Antibody Fv substitutions against the mRNA interferase RelE

The target, bacterial RelE: MSYIIRFTEEARQDMKKLDGSVKKQVVAAILKVSKNPLPKNEGGLGNPLGNKHDNNLTGLCKIKILNPSIRIVYQLVRVDKVMNIIVIAARSDDEVYKIAAERTK

The starting Fv: VH: QVQLVQSGAEVKKPGSSVKVSCKASGYTFTRYNISWVRQAPGQGLEYLGYIEIYSGTTNYNEKFKGRVTITADKSTSTAYMELSSLRSEDTAVYYCARDAGKNSYFAILDVWGQGTMVTVSS VL: DVVMTQSPLSLPVTLGQPASISCRSSQSVLDIIEQLYPNWFQQRPGQSPRRLIYKTSSRASGVPDRFSGSGSGTDFTLKISRVEAEDVGVYYCMQDLQRPYTFGQGTKLEIK

Folding the sequences together gives this model.
């Protein structure tokens, strides 16, 4: 079930903004989820997103890191088995969903 | 049935420009990117850049930045590559190729045009 | 730019025998967790390149099963289990992880 990890250009910029300690945690979380990134209701580690406050996030999943509080949004590209990282941010859920919707238009 | 058909061979003088066309058929043109690759006689393949057909966004190999312009016309399903300030070392076959789009991650250079020979001579 | 280095550059093979082509990337494992999944192209004499292998080991549509790809990290291999006359041409590996895309130098396969 392992998926290939890719980053959008915007997500690469998000990674560059992280300090080294936070970056290590983000990398570890992404690597762990990549072993089975399917939604939890399909037996995977991903938290599926749907429509959120006028944002269509269908096909996207979220990873939450609690300390520090970081949100990671990724797209499942099932045919190609790609886990495409869209957003990495220290922001509220609503802010992250808005960013994700803008980046996936 | 996916097909990319390029314009015919060209002979150009140094310092001039060339514009090569690439007409796509058999697929939804806006769902993929178009990339351009060249091959000098007896040499290997060299990547020039791409255009995202949907958005018009381009990205160029820095080696050619300032001399290469890639455009597309959605209404005719045709991409173009223009190379300016031609030099003798620009003599090559120029290929267009279909490239990965937003939802086709591994369709990287999966269909190629027939190639267009551009000869730069005095 | 990521450099893709092929070996050998010239590969004479007897019909029906196996052939093996190596490709090595200059990129090493980085703090970026993206792995290289190269593509392989075949260019027969006088023709445009055609994609043989993508995602390191996946055959493109219409490619015979005598072609296989393998490898990981920085070292990758294209194998032909039994070379046929139609396999004559130049083979290129290519990385698509970083812009610009870069090709290996090409390996010219010839029948002895």
């Amino acid at each position: 079930m392992s998926y290939i990890i890719r980053f959008t250009e915007e997500a690469r910029q998000d990674m560059k903004k992280l300090d080294g300690s936070v970056k290590k945690q983000v990398v570890a979380a992404i690597l762990k989820v990549s072993k089975n990134p399917l939604p939890k209701n399909e037996g995977g580690l991903g938290n599926p997103l749907g429509n959120k406050h006028d944002n269509n996030l269908t096909g996207l999943c979220k990873i939450k890191i609690l300390n520090p509080s970081i949100r990671i949004v990724y797209q499942l590209v099932r045919v190609d088995k790609v886990m495409n990282i869209i957003v990495i941010a220290a922001r509220s859920d609503d802010e992250v969903y808005k960013i994700a919707a803008e980046r996936t238009k | 049935q996916v097909q990319l058909v390029q314009s015919g061979a060209e002979v150009k003088k140094p310092g001039s420009s060339v514009k090569v066309s690439c007409k796509a058929s058999g697929y939804t043109f806006t769902r993929y990117n178009i990339s351009w690759v060249r091959q000098a006689p007896g040499q290997g393949l060299e990547y020039l850049g791409y255009i995202e057909i949907y958005s018009g966004t381009t990205n160029y190999n820095e080696k050619f930045k300032g001399r290469v312009t890639i455009t597309a016309d959605k209404s005719t399903s045709t991409a173009y590559m223009e190379l300016s300030s031609l030099r003798s070392e620009d003599t090559a076959v120029y290929y267009c190729a279909r490239d990965a789009g937003k939802n086709s991650y591994f369709a990287i250079l999966d269909v190629w045009g027939q190639g267009t020979m551009v000869t730069v001579s005095s | 730019d990521v450099v893709m280095t092929q070996s050998p550059l010239s590969l004479p093979v007897t019909l029906g025998q196996p052939a093996s082509i190596s490709c090595r990337s200059s990129q090493s494992v980085l703090d970026i967790i993206e792995q290289l999944y190269p593509n392989w192209f075949q260019q027969r004499p006088g023709q445009s390149p055609r994609r043989l292998i993508y995602k390191t080991s996946s055959r493109a549509s219409g490619v015979p099963d005598r072609f296989s790809g393998s490898g990981s990290g920085t070292d990758f291999t294209l194998k032909i289990s039994r070379v046929e006359a139609e396999d004559v041409g130049v083979y290129y590996c290519m990385q698509d992880l970083q812009r610009p895309y870069t090709f290996g130098q090409g390996t010219k396969l010839e029948i002895k």

The site combines a stretch of RelE sheet, including Ile4 to Phe7, Val77, Val82 and Asn84, with neighbouring helices. Antibody residues are marked HC for the heavy chain or LC for the light chain, and unmarked residues belong to RelE. Numbering is sequential along each chain. All structures and binding outcomes here are computed, with no affinity measurements behind them.

In the starting model, CDR-L1 sets LC Ile33 into a hydrophobic pocket formed by Ile5, Phe7, Val27, Ile30 and Leu31. LC Glu34 and LC Asp31 form salt bridges with Arg12 and Lys23, respectively. From CDR-H3, HC Tyr105 and HC Phe106 lie against the sheet.

The first step pairs HC Tyr105→Gln with LC Tyr54→Arg, and the variant is predicted to bind more tightly. The glutamine still rests on Arg6 and Val82, but gives up the tyrosine's contacts with Val77 and Asn84, including a hydrogen bond to the latter. In the framework, LC Tyr54 has no steady contact, whereas LC Arg54 forms a salt bridge with Asp80. LC Ile32 also settles against Val27. The new charge pair is a plausible source of the gain, although the two substitutions cannot be judged separately. Both are carried forward.

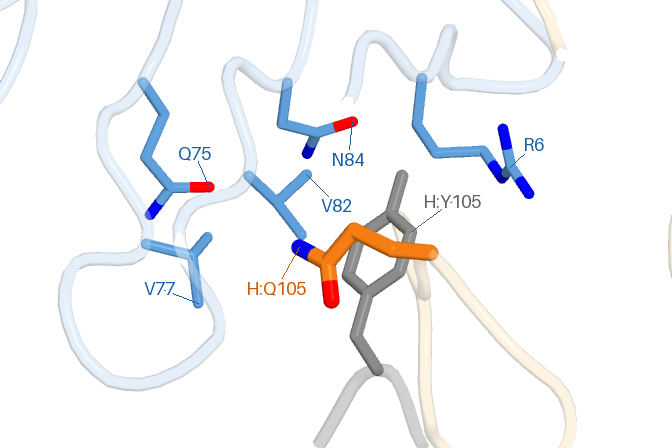
HC Tyr105→Gln beside Arg6, Val77, Val82 and Asn84, with the old side chain in gray overlaid on the new pose, the new one in orange and RelE residues in blue. The close-ups each come from a single predicted structure, whose polar contacts are dashed; the text goes by what most predictions agree on, which may be fewer bonds.

Combining HC Gln105→Asp with LC Tyr37→Glu is strongly disfavored by the calculation. In the best design so far, the glutamine lies on Arg6 and Val82, and the CDR-L1 tyrosine covers Ile4. The variant cannot be placed reliably, so its contacts are unknown. Carboxylates are costly to strip of water, which may make either one a poor partner for these partly nonpolar surfaces. Neither is kept.

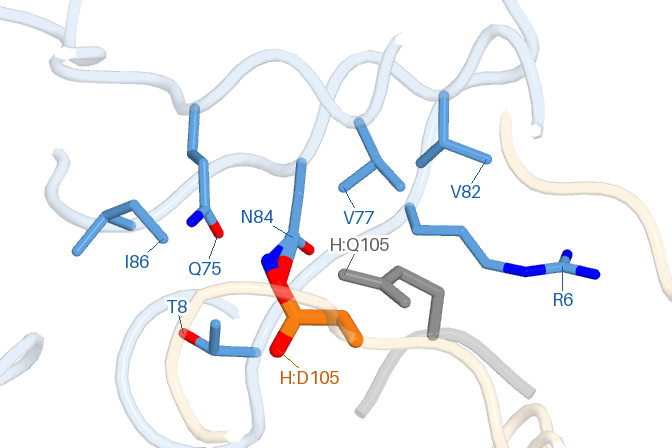
HC Gln105→Asp, with nearby RelE residues including Arg6, Val77, Val82 and Asn84.

LC Ile33→Met is predicted to diminish binding and is dropped. Isoleucine fills the pocket between Ile5 and Phe7 on the strand and Val27, Ile30 and Leu31 on the helix, while methionine yields no dependable model of the complex. Both are hydrophobic, so the longer, more flexible, unbranched chain may simply suit the pocket less well.

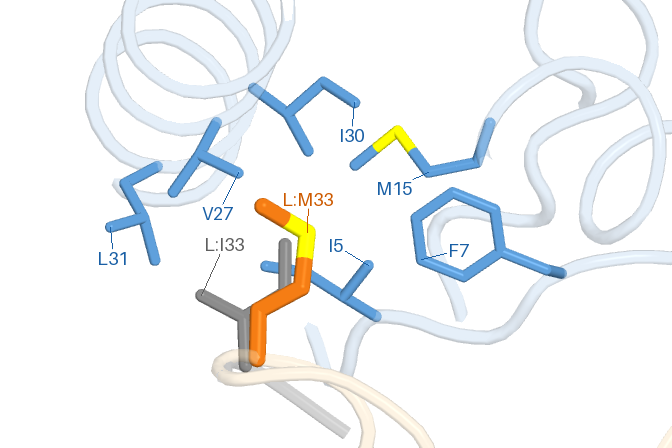
LC Ile33→Met among Ile5, Phe7, Met15, Val27, Ile30 and Leu31.

With LC Leu30→Ile, the Fv is predicted to bind more weakly. This CDR-L1 leucine only grazes Arg12, and isoleucine makes no lasting contact. Elsewhere, HC Phe106 loses its packing against Ile4. Branching next to the backbone may shift the loop and alter how the Fv sits. Leucine stays.

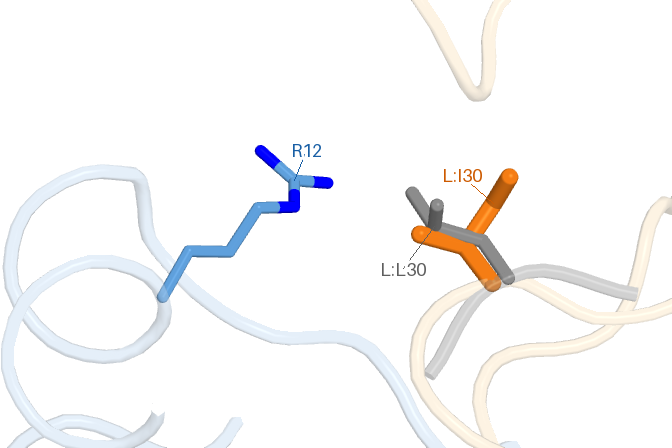
LC Leu30→Ile, shown with Arg12.

The calculation disfavors HC Phe106→Asp. The phenyl ring lies across Ile4, Arg6 and Val82, whereas aspartate loses that packing and brings a negative charge close to Asp80. A hydrogen bond appears between HC Asn103 and the backbone of Thr104, as does a salt bridge between LC Glu34 and Arg6. These apparently fail to offset the lost ring and the likely repulsion, and phenylalanine is retained.

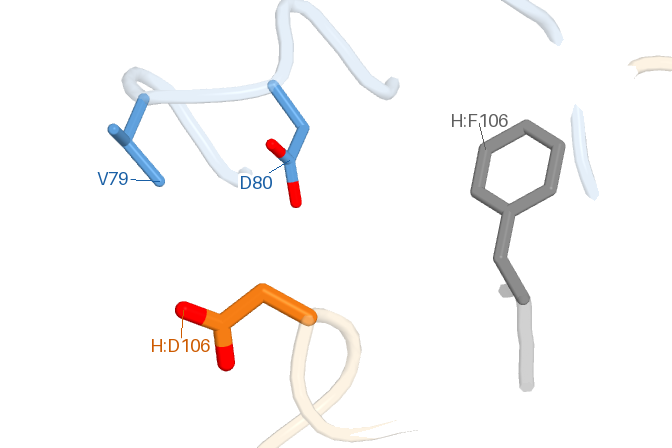
HC Phe106→Asp near Val79 and Asp80, with the old binder overlaid on the new pose.

Together, LC Glu34→Asp and LC Tyr37→Phe are predicted to diminish binding greatly. LC Glu34 packs against Arg6 and Phe7, hydrogen-bonds to the Phe7 backbone and pairs with Arg12, while LC Tyr37 rests on Ile4. No trustworthy pose emerges for the variant. Aspartate keeps the charge but may be too short to reach the same partners, and phenylalanine keeps the ring but lacks the hydroxyl. Either change could be responsible, and both are discarded.

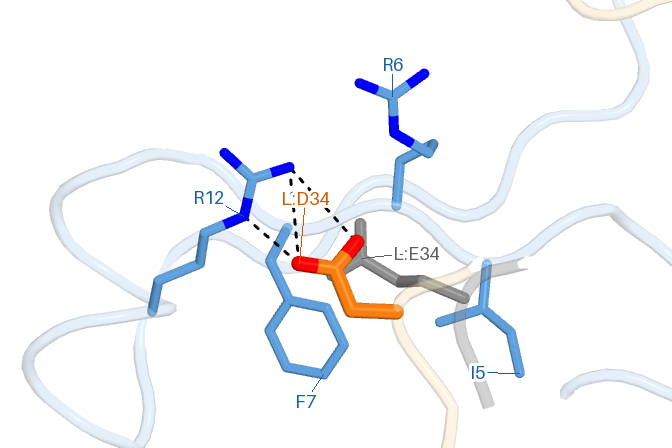
LC Glu34→Asp alongside Ile5, Arg6, Phe7 and Arg12.

The next step, HC Gln105→Glu, gives a variant predicted to bind far more weakly. Glutamine contacts Arg6 and Val82, but with glutamate the binding arrangement is uncertain. The two side chains are nearly the same shape, which points to charge as the problem, even with Arg6 nearby. Partial burial of an acid against Val82 is one possible cause. Glutamine remains.

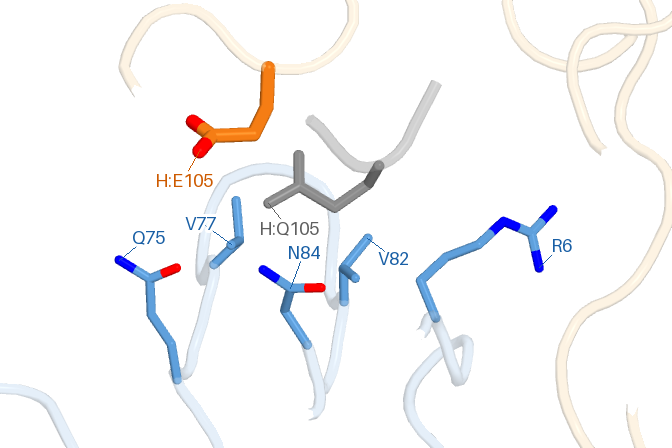
HC Gln105→Glu, overlaid on the earlier design's pose, with Arg6, Gln75, Val77, Val82 and Asn84.

HC Ala107→Ser leaves predicted binding essentially unchanged. Neither residue at this CDR-H3 position holds a contact with RelE, so an added hydroxyl presumably has little to offer. The salt bridge from LC Asp31 to Lys23 disappears without evident cost. The best design so far keeps its alanine.

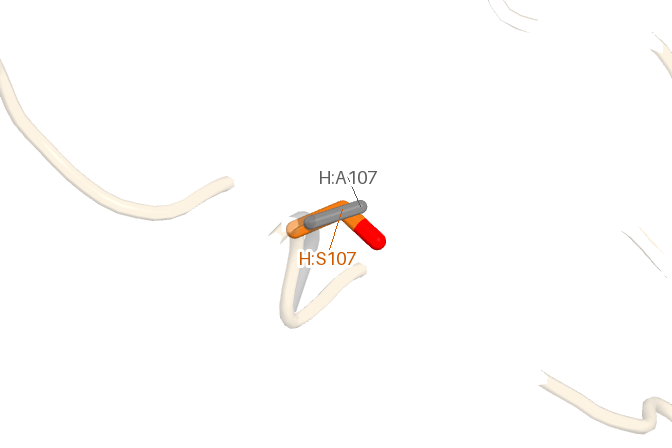
HC Ala107→Ser, with the old binder overlaid on the new pose and no RelE residue close enough to draw.

LC Gln35→Arg is predicted to boost binding and is carried forward. Both residues hydrogen-bond to Arg6 through their own backbone, so the direct contact does not explain the gain. Nearby in CDR-L1, LC Ile32 gains packing against Phe7 and Met15, while LC Asp31 loses its salt bridge to Lys23. The arginine may act indirectly, by influencing how the loop sits.

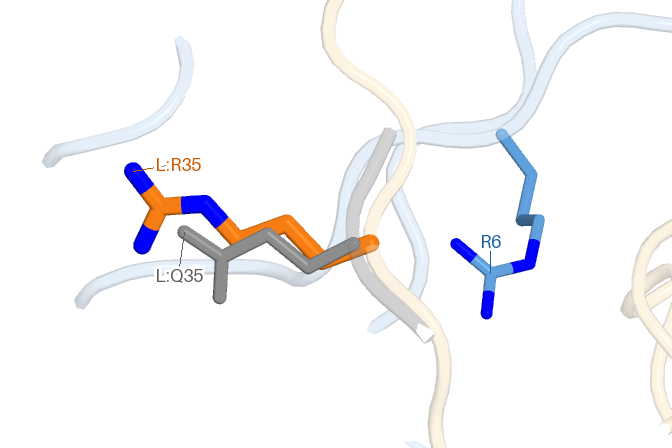
LC Gln35→Arg next to Arg6.

In CDR-L3, LC Arg99→Phe is heavily disfavored by the calculation and is set aside. The arginine only brushes Glu9, and the phenylalanine variant has no well-defined placement. So slight a contact does not account for so large a loss. Longer-range attraction to Glu9 or a structural role within the Fv could be involved.

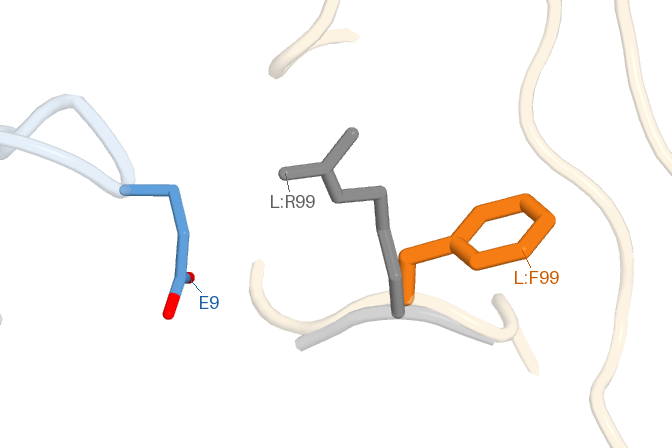
LC Arg99→Phe near Glu9, with the variant overlaid on the earlier design's pose.

When LC Glu34→Asp is paired with LC Tyr37→Trp, the Fv is predicted to bind much more weakly. The model is too uncertain to show what becomes of the glutamate's contacts with Arg6, Phe7 and Arg12, or the tyrosine's with Ile4. Aspartate has now fared badly alongside two different aromatic residues, which casts suspicion on the shorter acid, although the bulky indole could do harm of its own. Neither substitution is adopted.

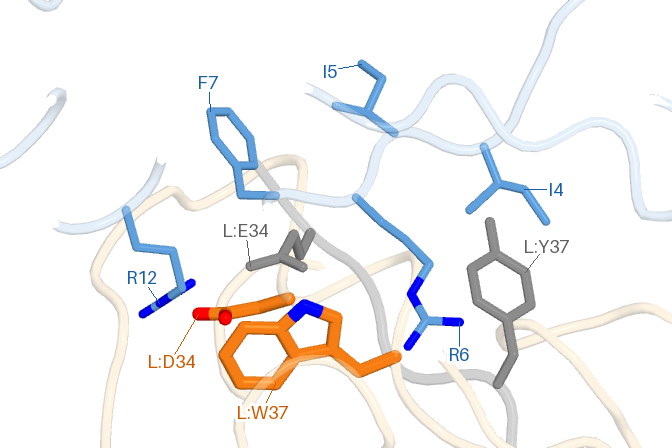
LC Glu34→Asp and LC Tyr37→Trp, with Ile4, Ile5, Arg6, Phe7 and Arg12.

The calculation favors LC Ile33→Leu, which joins the best design so far. Leucine touches the same pocket residues as isoleucine: Ile5, Phe7, Val27, Ile30 and Leu31. Around it, LC Leu30 now packs against Arg12, and LC Ile32 lets go of Phe7 and Met15. Taken with the methionine result, this suggests that the pocket prefers a compact, branched side chain, with the branch better placed one carbon farther from the backbone.

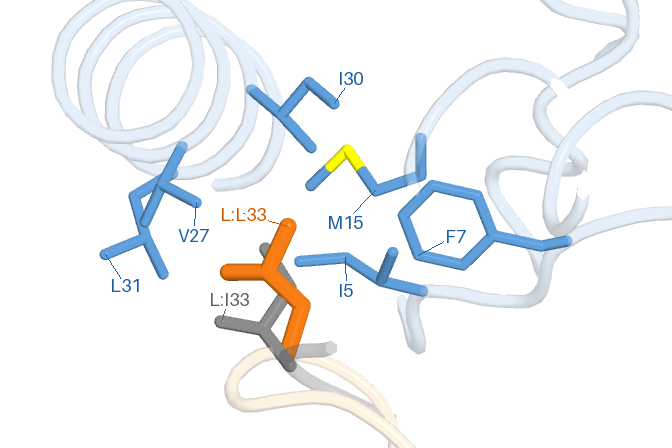
LC Ile33→Leu among Ile5, Phe7, Met15, Val27, Ile30 and Leu31.

LC Arg35→Ala is predicted to diminish binding sharply. The backbone hydrogen bond to Arg6 survives, but HC Ser104 loses a hydrogen bond to Asp80 and HC Phe106 comes away from Arg6. Local contacts again leave the result unexplained. Arginine outranks both glutamine and alanine, so its length or charge may help to organize the binding loops, and it stays.

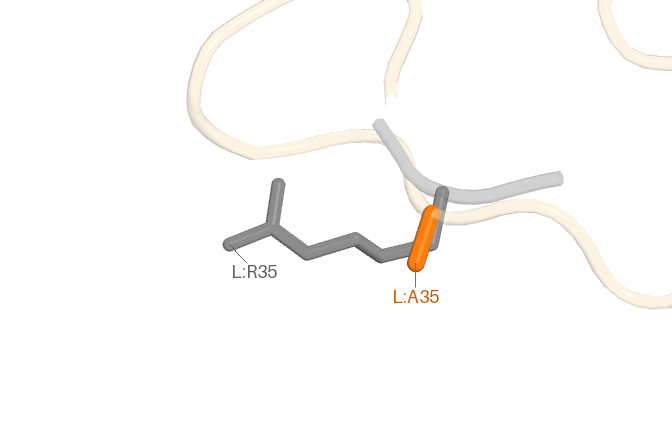
LC Arg35→Ala, with no RelE residue close enough to draw.

A variant carrying HC Phe106→Val and HC Ile108→Leu is predicted to bind more weakly. Valine only skims Arg6 and Val82 and misses Ile4, all of which the ring covers. Leucine loses the isoleucine's faint touch on Asp80, and the HC Ser104 hydrogen bond to Asp80 also goes. New contacts form from the HC Asn103 backbone to Asn84, from HC Gln105 to Phe7 and from LC Lys55 to Ile4, but seem not to compensate. Lost aromatic packing is a reasonable explanation, though this step does not isolate it. The pair is dropped.

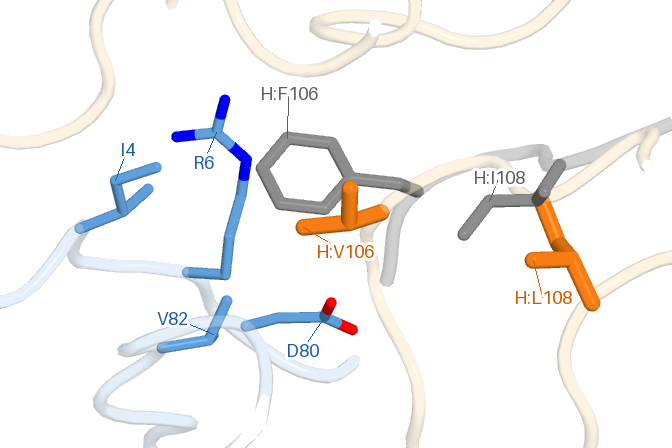
HC Phe106→Val and HC Ile108→Leu, with Ile4, Arg6, Asp80 and Val82.

LC Tyr37→His with LC Lys55→Asp is strongly disfavored by the calculation. In the best design so far, the tyrosine lies against Ile4 and Arg6, and the CDR-L2 lysine holds Asp80 by a salt bridge and a hydrogen bond to its backbone. The variant gives no credible pose. Aspartate would be expected to repel Asp80, and histidine offers a smaller, more polar ring, so both may contribute. Neither is kept.

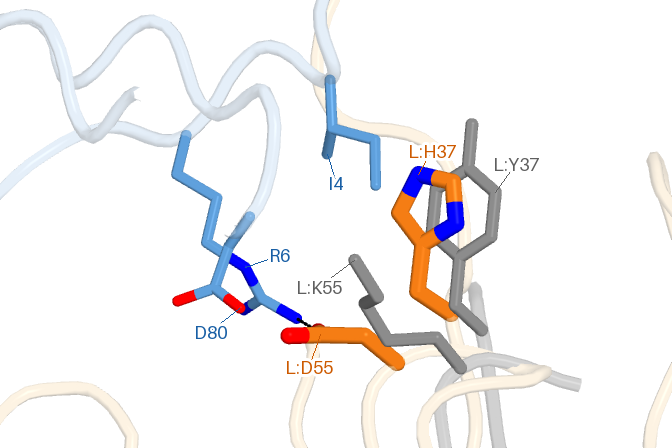
LC Tyr37→His and LC Lys55→Asp, with Ile4, Arg6 and Asp80.

The best design overall carries HC Tyr105→Gln, LC Ile33→Leu, LC Gln35→Arg and LC Tyr54→Arg. It is predicted to bind far more tightly than the start, and its interface is modelled with moderate confidence.

Its sequence: VH: QVQLVQSGAEVKKPGSSVKVSCKASGYTFTRYNISWVRQAPGQGLEYLGYIEIYSGTTNYNEKFKGRVTITADKSTSTAYMELSSLRSEDTAVYYCARDAGKNSQFAILDVWGQGTMVTVSS VL: DVVMTQSPLSLPVTLGQPASISCRSSQSVLDILERLYPNWFQQRPGQSPRRLIRKTSSRASGVPDRFSGSGSGTDFTLKISRVEAEDVGVYYCMQDLQRPYTFGQGTKLEIK

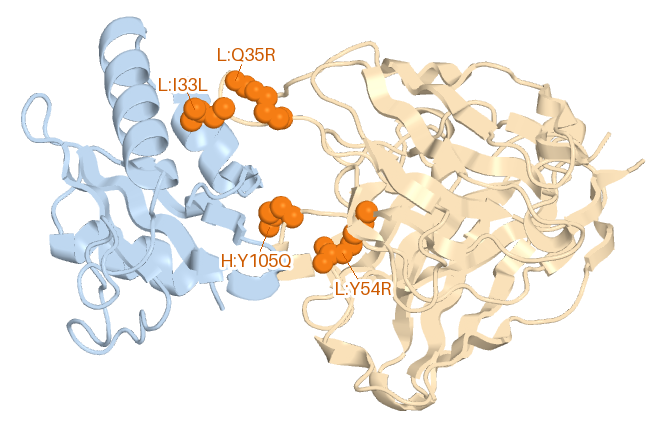
The whole final complex, with RelE in pale blue, the Fv in pale orange and the side chains that differ from the start as orange spheres.

The predictions favor a binder that anchors CDR-L1 between RelE's strand and helix. LC position 33 does best with a branched hydrophobic side chain, leucine ahead of isoleucine and methionine behind both. LC Glu34 has the reach to engage both the Phe7 backbone and Arg12. On the sheet, the favored arrangement is an aromatic ring at HC 106 over Ile4, Arg6 and Val82, a neutral residue such as glutamine at HC 105, and tyrosine at LC 37. Asp80 is met by positive charges at LC 54 and 55 and a hydrogen bond from HC Ser104. The evidence for LC 34, 37, 54 and 55 comes only from paired substitutions.

The calculations also favor keeping LC Leu30, LC Arg35 and LC Arg99, whose side chains matter more than their modest contacts suggest. They argue against acids at HC 105 or facing Asp80, and for caution in shortening LC Glu34 or shrinking HC Phe106.